The binder covers a largely helical surface of an ISXO2-like transposase domain-containing protein from Sphingomonadales. This surface takes in the target's N-terminal helix, a loop with arginines nearby, and a nonpolar patch toward the C-terminus. None of the binders described here has been made or assayed, and their structures and binding effects are all predictions.

Target sequence: MGRQIRYQMAALDDKTMLGGQDTPVFVRLETIRPIIRRAKGRHGSARILIANDGSAVKTVVIARSTPKHLRDALTIKAYPDSQLVTDCPSAFKLMSDASSWRQVQYQSPVLGLHSDLQHQNYGFLKYFQLMFRTQYKSISHHRLWLYLKEAEFRYSRRARSHETFWDLVSQFPVLTPERKQALADRNVFGCL

Starting design, a 64-residue minibinder: MENLSEEEKKAIGAEFIRRVQREIEIKSKYVGDDEDLEDDPYYISRADLALYYWLIEEFPIFLQ

Predicted starting complex, target first:
Amino acid sequence: MGRQIRYQMAALDDKTMLGGQDTPVFVRLETIRPIIRRAKGRHGSARILIANDGSAVKTVVIARSTPKHLRDALTIKAYPDSQLVTDCPSAFKLMSDASSWRQVQYQSPVLGLHSDLQHQNYGFLKYFQLMFRTQYKSISHHRLWLYLKEAEFRYSRRARSHETFWDLVSQFPVLTPERKQALADRNVFGCL
Amino acid sequence: MENLSEEEKKAIGAEFIRRVQREIEIKSKYVGDDEDLEDDPYYISRADLALYYWLIEEFPIFLQ
Repeated sequence: MGRQIRYQMAALDDKTMLGGQDTPVFVRLETIRPIIRRAKGRHGSARILIANDGSAVKTVVIARSTPKHLRDALTIKAYPDSQLVTDCPSAFKLMSDASSWRQVQYQSPVLGLHSDLQHQNYGFLKYFQLMFRTQYKSISHHRLWLYLKEAEFRYSRRARSHETFWDLVSQFPVLTPERKQALADRNVFGCL
Repeated sequence: MENLSEEEKKAIGAEFIRRVQREIEIKSKYVGDDEDLEDDPYYISRADLALYYWLIEEFPIFLQ
């Protein structure tokens, strides 16, 4: 039942996109280390794209941080005409050659015009790390994206009314194996 | 259909929360951190248990 609820959270995420013509999207590439029990095999790091526009936070697991994988991930999560802002420009510098995307604007943390969006990305990362440490304890790298979708849902809706809960429960009954795989493919890029 | 009445929404939400509570009651015999056991009828992961308590605490209106 819990895995199905996380898939539903992922399906709701897939219905929306960040940004638009007048709404900047703050983007950051972050490396996290899931804790895995020794009996379950080798622990590794995971790289995630964290994006937000003030209304929601979205993540994508990136196995390889190539310009193509970052562009493909952002194409799924944000409108192509969105202004992209980042505080880590070296990760995104080669994306600016894409005709479907605006140039990624560097924002200095000290002089940044979008410090609230930067704070929301850091706030989400802290929130997820706390949930990881206290509630998840140990997650496998192939299921990391599902736990990120739960964290996004809970974080983005932490101040919302119970009305947003209706979307979660009203559509609960059925995700086909094909739809589940499609959701996975849209939230994990560069898998080998 | 998106045209459910408020009473229909409340009934759907109440039934969902009852199913969550029943999952806790049935599966509370063994609690652990192993994701691969989540299909076991008597096992619940700590991650799932935390999610279920969050749902109950955030949406108590469906219990009334």

In the starting design, the binder's first helix lays Lys9, Ile12, Phe16 and Ile17 over the patch around target Phe165 and Trp166. In the binder's acidic loop, Glu35 and Asp36 pair with target Arg143, and Glu38 with target Arg3. Its second helix sets Asp48, Leu51 and Tyr52 against the target's N-terminal helix, and Trp54 against target Phe153 and Arg154. All replacements are in the binder, and each variant is made from, and compared with, the best design so far.

The variant p.Ile17Thr + p.Glu38Asn + p.Leu51Ile is predicted to weaken binding greatly. The smaller Thr17 only grazes target Phe165, and neutral Asn38 gives up the salt bridge to target Arg3. Ile51, branched closer to the backbone than leucine, reaches target Met9 but leaves Gly2 and Arg6. Poorer nonpolar packing is a plausible cause, although the replacements are not separated here.

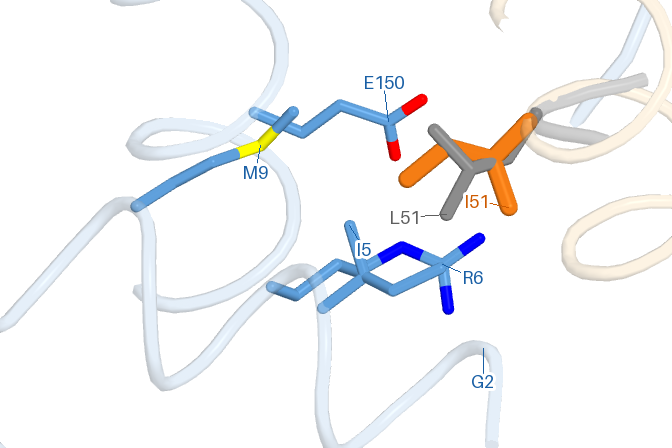
Close-up of p.Leu51Ile, with the old side chain in gray, the new one in orange, and target Gly2, Ile5, Arg6, Met9 and Glu150 in blue. Here and below, any dashes link polar atoms that lie close in one sampled model; a bond that most other predictions lack is treated as absent in the text.

With p.Glu35His + p.Asp48Arg + p.Trp54Tyr, the design is far less likely to bind, by the model. It cannot be placed reliably on the target, so its new contacts are unknown. Binder Glu35 and Asp48 originally pair with target Arg143 and Arg6, and removing both acids while adding a positive charge probably suits this basic surface poorly.

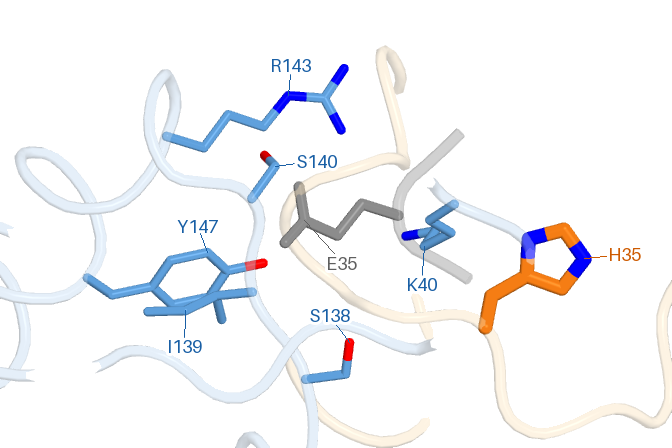
The replacement p.Glu35His, overlaid on the earlier design's pose, with target Lys40, Ser138, Ile139, Ser140, Arg143 and Tyr147.

For p.Arg19Ser + p.Tyr52Trp + p.Leu55Gln, predicted binding is much weaker. No dependable bound arrangement emerges, leaving only the old contacts as a guide. Tryptophan may be unable to reproduce the hydrogen bond from binder Tyr52 to the backbone of target Gly2, while glutamine would put a polar group near target Ile5 and Leu168.

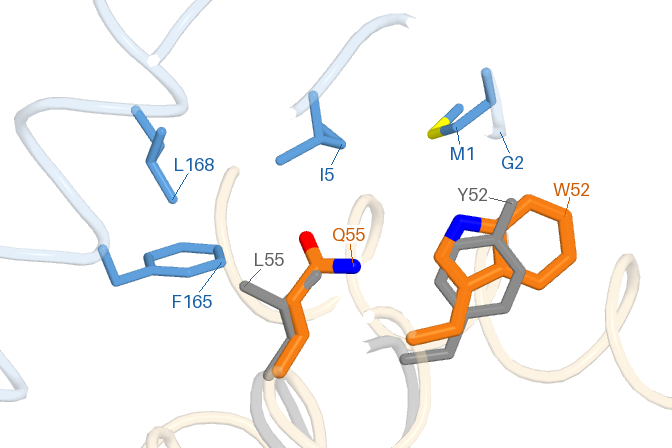
The replacements p.Tyr52Trp + p.Leu55Gln, with target Met1, Gly2, Ile5, Phe165 and Leu168.

The combination p.Lys9Val + p.Trp54His + p.Leu55Trp is expected to hurt considerably. Val9 still rests on target Trp166. His54 hydrogen-bonds to target Arg154 but no longer covers Phe153, while Trp55 meets target Met9 and Leu168. A large ring at binder position 55 apparently does not make up for the rest of the change.

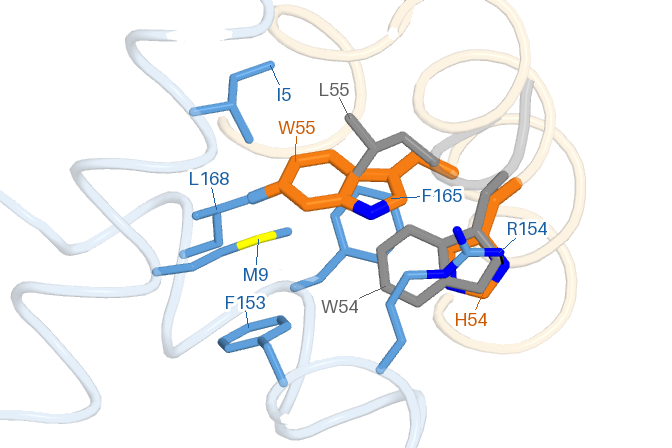
The replacements p.Trp54His + p.Leu55Trp, with target Ile5, Met9, Phe153, Arg154, Phe165 and Leu168.

Predicted binding is essentially unchanged by p.Val31Pro + p.Glu35Asp + p.Phe59Tyr, and the starting design is retained. Although shorter, Asp35 keeps the salt bridge to target Arg143 and the hydrogen bonds to Ser140, suggesting that the carboxylate matters more than its reach. Tyr59 preserves the aromatic contact with target Phe165, and binder position 31 stays out of the interface.

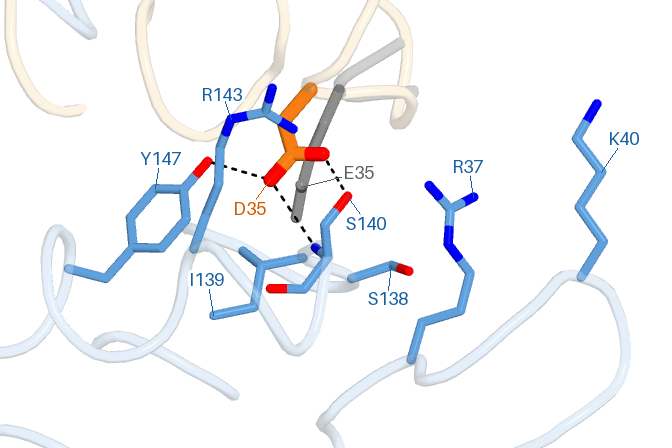
Close-up of p.Glu35Asp, with target residues including Arg37, Ser140, Arg143 and Tyr147.

On its own, p.Leu51Gly sharply reduces predicted binding. The leucine fits among target Gly2, Ile5, Arg6 and Glu150, whereas glycine retains only a marginal contact with Glu150. The replacement probably leaves a cavity in the interface, and glycine's flexibility may also loosen the binder's second helix.

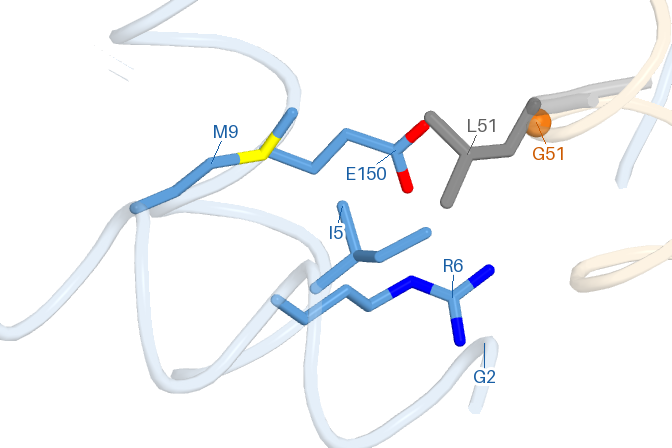
The site of p.Leu51Gly, with target Gly2, Ile5, Arg6, Met9 and Glu150.

With p.Glu38Gly, predicted binding stays about the same, and the replacement is not kept. The salt bridge to target Arg3 disappears at little apparent cost, as is common for ion pairs exposed to water. This suggests that the first variant suffers more from its changes at binder positions 17 or 51 than from losing this charge.

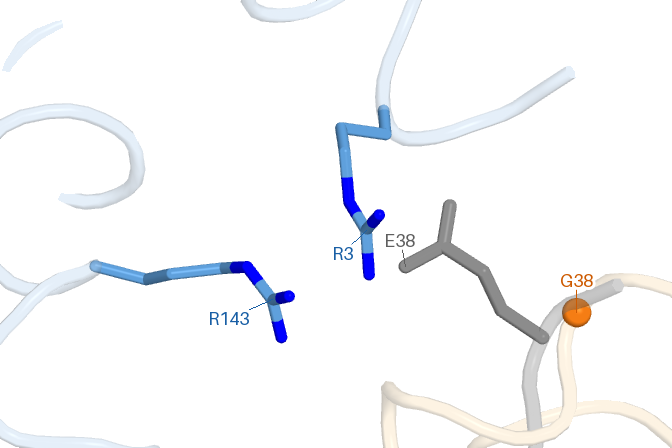
Close-up of p.Glu38Gly, with target Arg3 and Arg143.

The replacement p.Glu6Leu is predicted to strengthen binding, and this variant becomes the best design so far. Neither side chain makes a lasting contact with the target. Elsewhere, binder Trp54, Glu58 and Ile61 gain contacts with target Thr164, Phe165 and Ser161, respectively. The helices may settle differently, but no direct contact explains the gain.

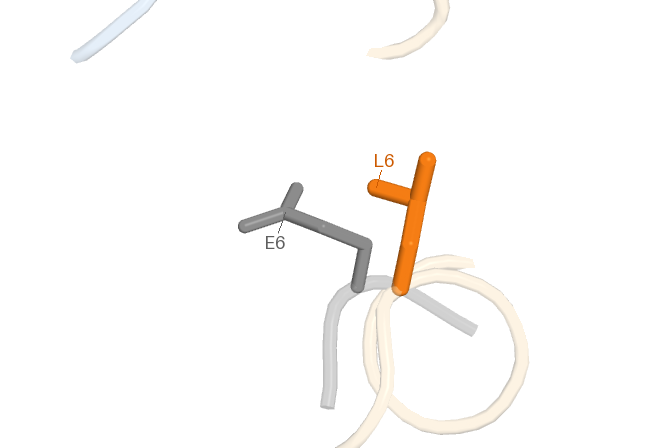
Close-up of p.Glu6Leu, with no target residue near enough to draw.

On this Leu6 background, p.Ile26Glu + p.Asp34Asn + p.Ser45Arg is predicted to weaken binding. None of these positions engages the target steadily before or after, yet the binder shifts. Its Tyr43 moves against target Lys137 and Ser138, while its Glu35 loses contact with target Ile139 and the backbone of Ser140. Disturbance of the acidic loop may account for the loss.

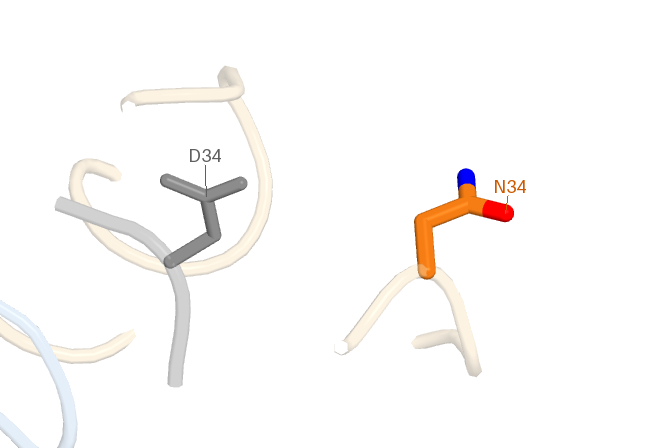
The site of p.Asp34Asn, with the old binder overlaid on the new pose and no target residue in range.

The variant p.Tyr53Phe is expected neither to help nor to hurt, and is set aside. Binder position 53 makes no persistent target contact with either ring, so the tyrosine hydroxyl appears dispensable.

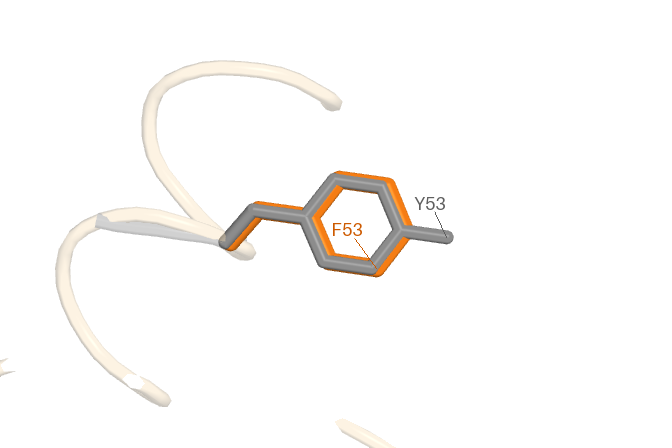
Close-up of p.Tyr53Phe, with no target residue close enough to show.

For p.Phe16Gln + p.Glu38Asp + p.Leu51Asn, predicted binding is greatly reduced. Binder Phe16 spans target Met1, Ile5, Phe165, Val169 and Phe172, of which glutamine retains only Val169. Asn51 hydrogen-bonds to target Glu150 and Arg154 but withdraws from Gly2 and Arg6, while Asp38 still pairs with target Arg3. The new polar bonds seem a poor exchange for the lost nonpolar packing.

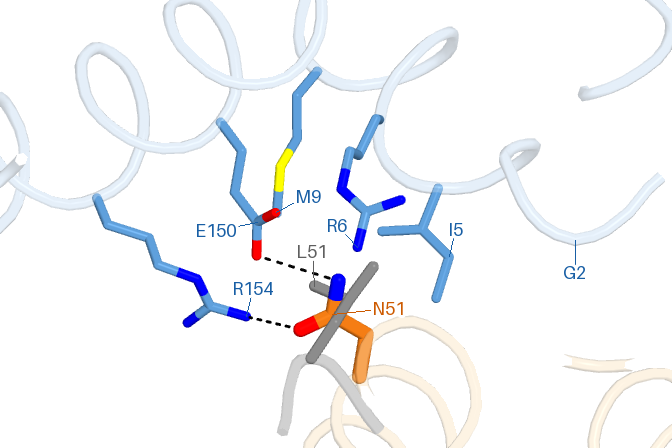
The replacement p.Leu51Asn, with target Gly2, Ile5, Arg6, Met9, Glu150 and Arg154.

Taken alone, p.Asp34Asn leaves predicted binding about where it is and is not adopted. Neither the acid nor the amide holds on to the target. The earlier loss involving this replacement therefore more likely comes from the changes at binder positions 26 or 45.

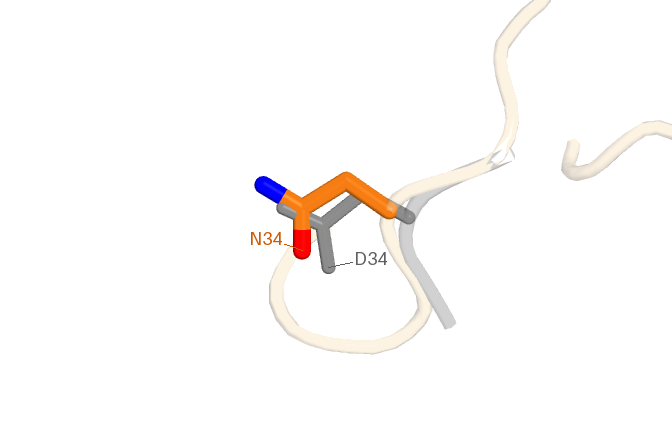
Close-up of p.Asp34Asn, with no target residue within drawing distance.

With p.Asp34Asn + p.Tyr53Phe + p.Pro60Lys, predicted binding is improved, and all three join Leu6 in the best design so far. Asn34 only brushes target Arg37, positions 53 and 60 stay off the interface, and binder Glu58 gains a contact with target Thr164. The first two replacements are each neutral alone, and removing a proline could steady the second helix. However, p.Pro60Lys is not examined singly, so the gain belongs to the combination.

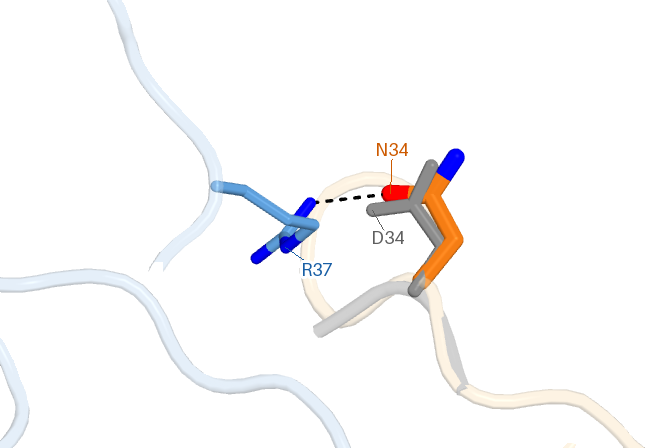
Close-up of p.Asp34Asn, with target Arg37.

Adding p.Gly13Asp + p.Phe16Gln + p.Phe59Tyr makes the design much less likely to bind, by the model. Gln16 keeps target Val169 and Phe172 but loses Phe165, whose ring now has binder Asp13 against it. Tyr59 maintains its own contact with that ring and is tolerated in an earlier variant. The likelier cause is thus the arrival of charged and polar groups on a hydrophobic patch.

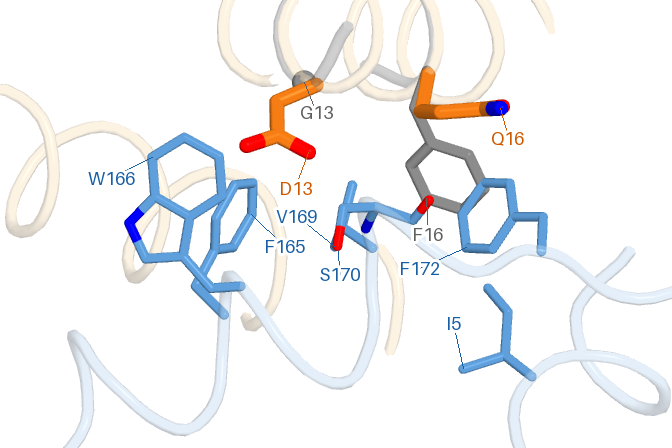
The replacements p.Gly13Asp + p.Phe16Gln, with target Ile5, Phe165, Trp166, Val169, Ser170 and Phe172.

The variant p.Lys9Glu + p.Glu35Arg + p.Leu51Pro is expected to hurt severely. Glu9 still lies on target Trp166, but Arg35 forfeits the salt bridges to target Arg37 and Arg143 and the hydrogen bonds to Ser140 and Tyr147. Pro51 loses target Glu150 and lacks the backbone NH that a helix needs. Charge repulsion and helix distortion could both contribute.

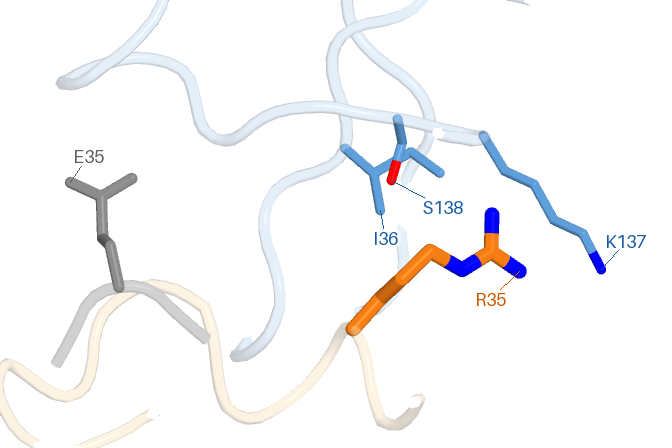
The site of p.Glu35Arg, with the old binder overlaid on the new pose, alongside target Ile36, Lys137 and Ser138.

For p.Val20Ile + p.Glu35Asp + p.Phe59Tyr, predicted binding is little changed, and nothing is carried forward. Asp35 again engages target Ser140, Arg143 and Tyr147, although it lacks the salt bridge to Arg37. Ile20 makes looser contact with target Met1 than valine does, and Tyr59 stays on target Phe165. Each replacement preserves the side chain's general character, which may explain the tolerance.

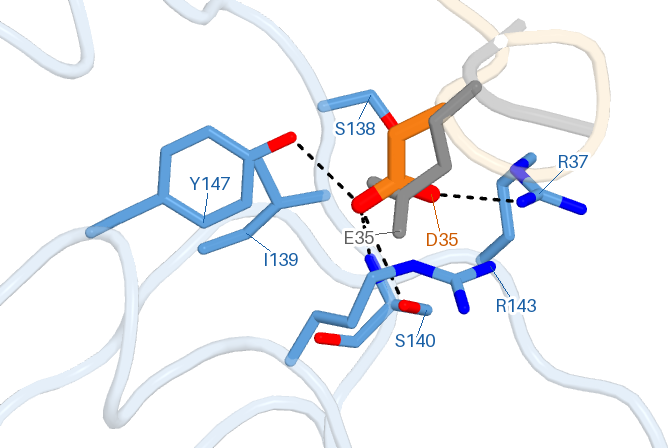
Close-up of p.Glu35Asp, with target Arg37, Ser138, Ile139, Ser140, Arg143 and Tyr147.

Predicted binding is weaker with p.Ser45Arg alone. Neither residue contacts the target consistently, but binder Tyr43 again meets target Lys137 and Ser138, and binder Glu35 again loses target Ile139 and the Ser140 backbone. The same pattern in both Arg45 variants suggests that this bulky cation indirectly unsettles the acidic loop.

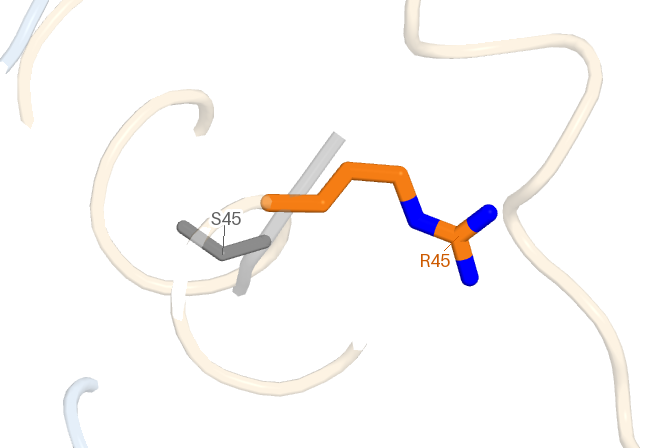
The site of p.Ser45Arg, with no target residue near enough to include.

The replacement p.Gln21Leu has no clear effect on predicted binding and is not retained. The position lies outside the interface with either residue, and a contact between binder Arg46 and target Lys137 lapses without evident cost. Adding leucine to the first helix is thus not a general route to improvement.

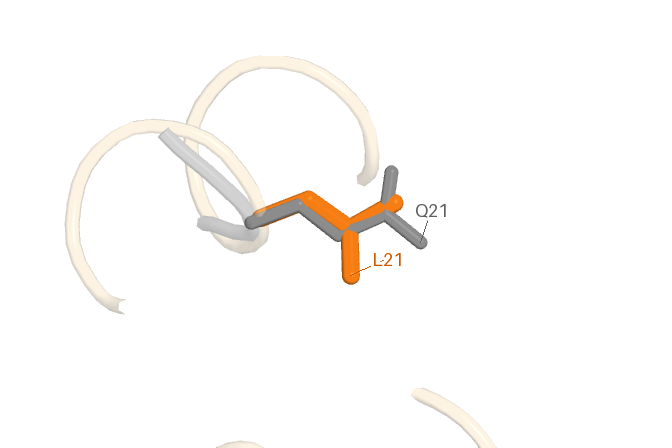
Close-up of p.Gln21Leu, with no target residue in range.

The best design overall carries p.Glu6Leu + p.Asp34Asn + p.Tyr53Phe + p.Pro60Lys. Its predicted binding is far stronger than that of the starting design, and its interface is modelled with confidence.

Final sequence: MENLSLEEKKAIGAEFIRRVQREIEIKSKYVGDNEDLEDDPYYISRADLALYFWLIEEFKIFLQ

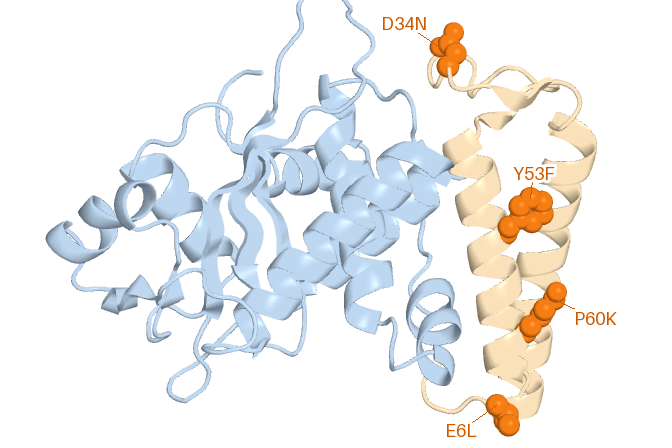
The whole final complex, with the target in pale blue, the binder in pale orange, and side chains that differ from the start as orange spheres.

Against this target, the predictions favor a hydrophobic helical face flanked by acidic side chains. Binder Leu51, seated on the target's N-terminal helix, has the most direct support, since glycine alone there is very costly and variants containing isoleucine, asparagine or proline also fare poorly. Combined replacements further point to large aromatic rings at binder position 16, over target Phe165, Val169 and Phe172, and at position 54, over target Phe153. Binder position 35 appears to need a carboxylate, from either glutamate or aspartate, for target Ser140 and Arg143. With less certainty, binder Asp48 and Tyr52 are worth keeping for target Arg6 and Gly2. Binder position 59 accepts phenylalanine or tyrosine, and the charge at 38 is dispensable in the starting design.

The predictions disfavor polar replacements facing the nonpolar patch, positive charge in place of the acids at binder positions 35 and 48, and arginine at 45. They favor leaving the central contacts intact and refining the binder around them, as all the retained replacements lie at positions with little or no direct target contact.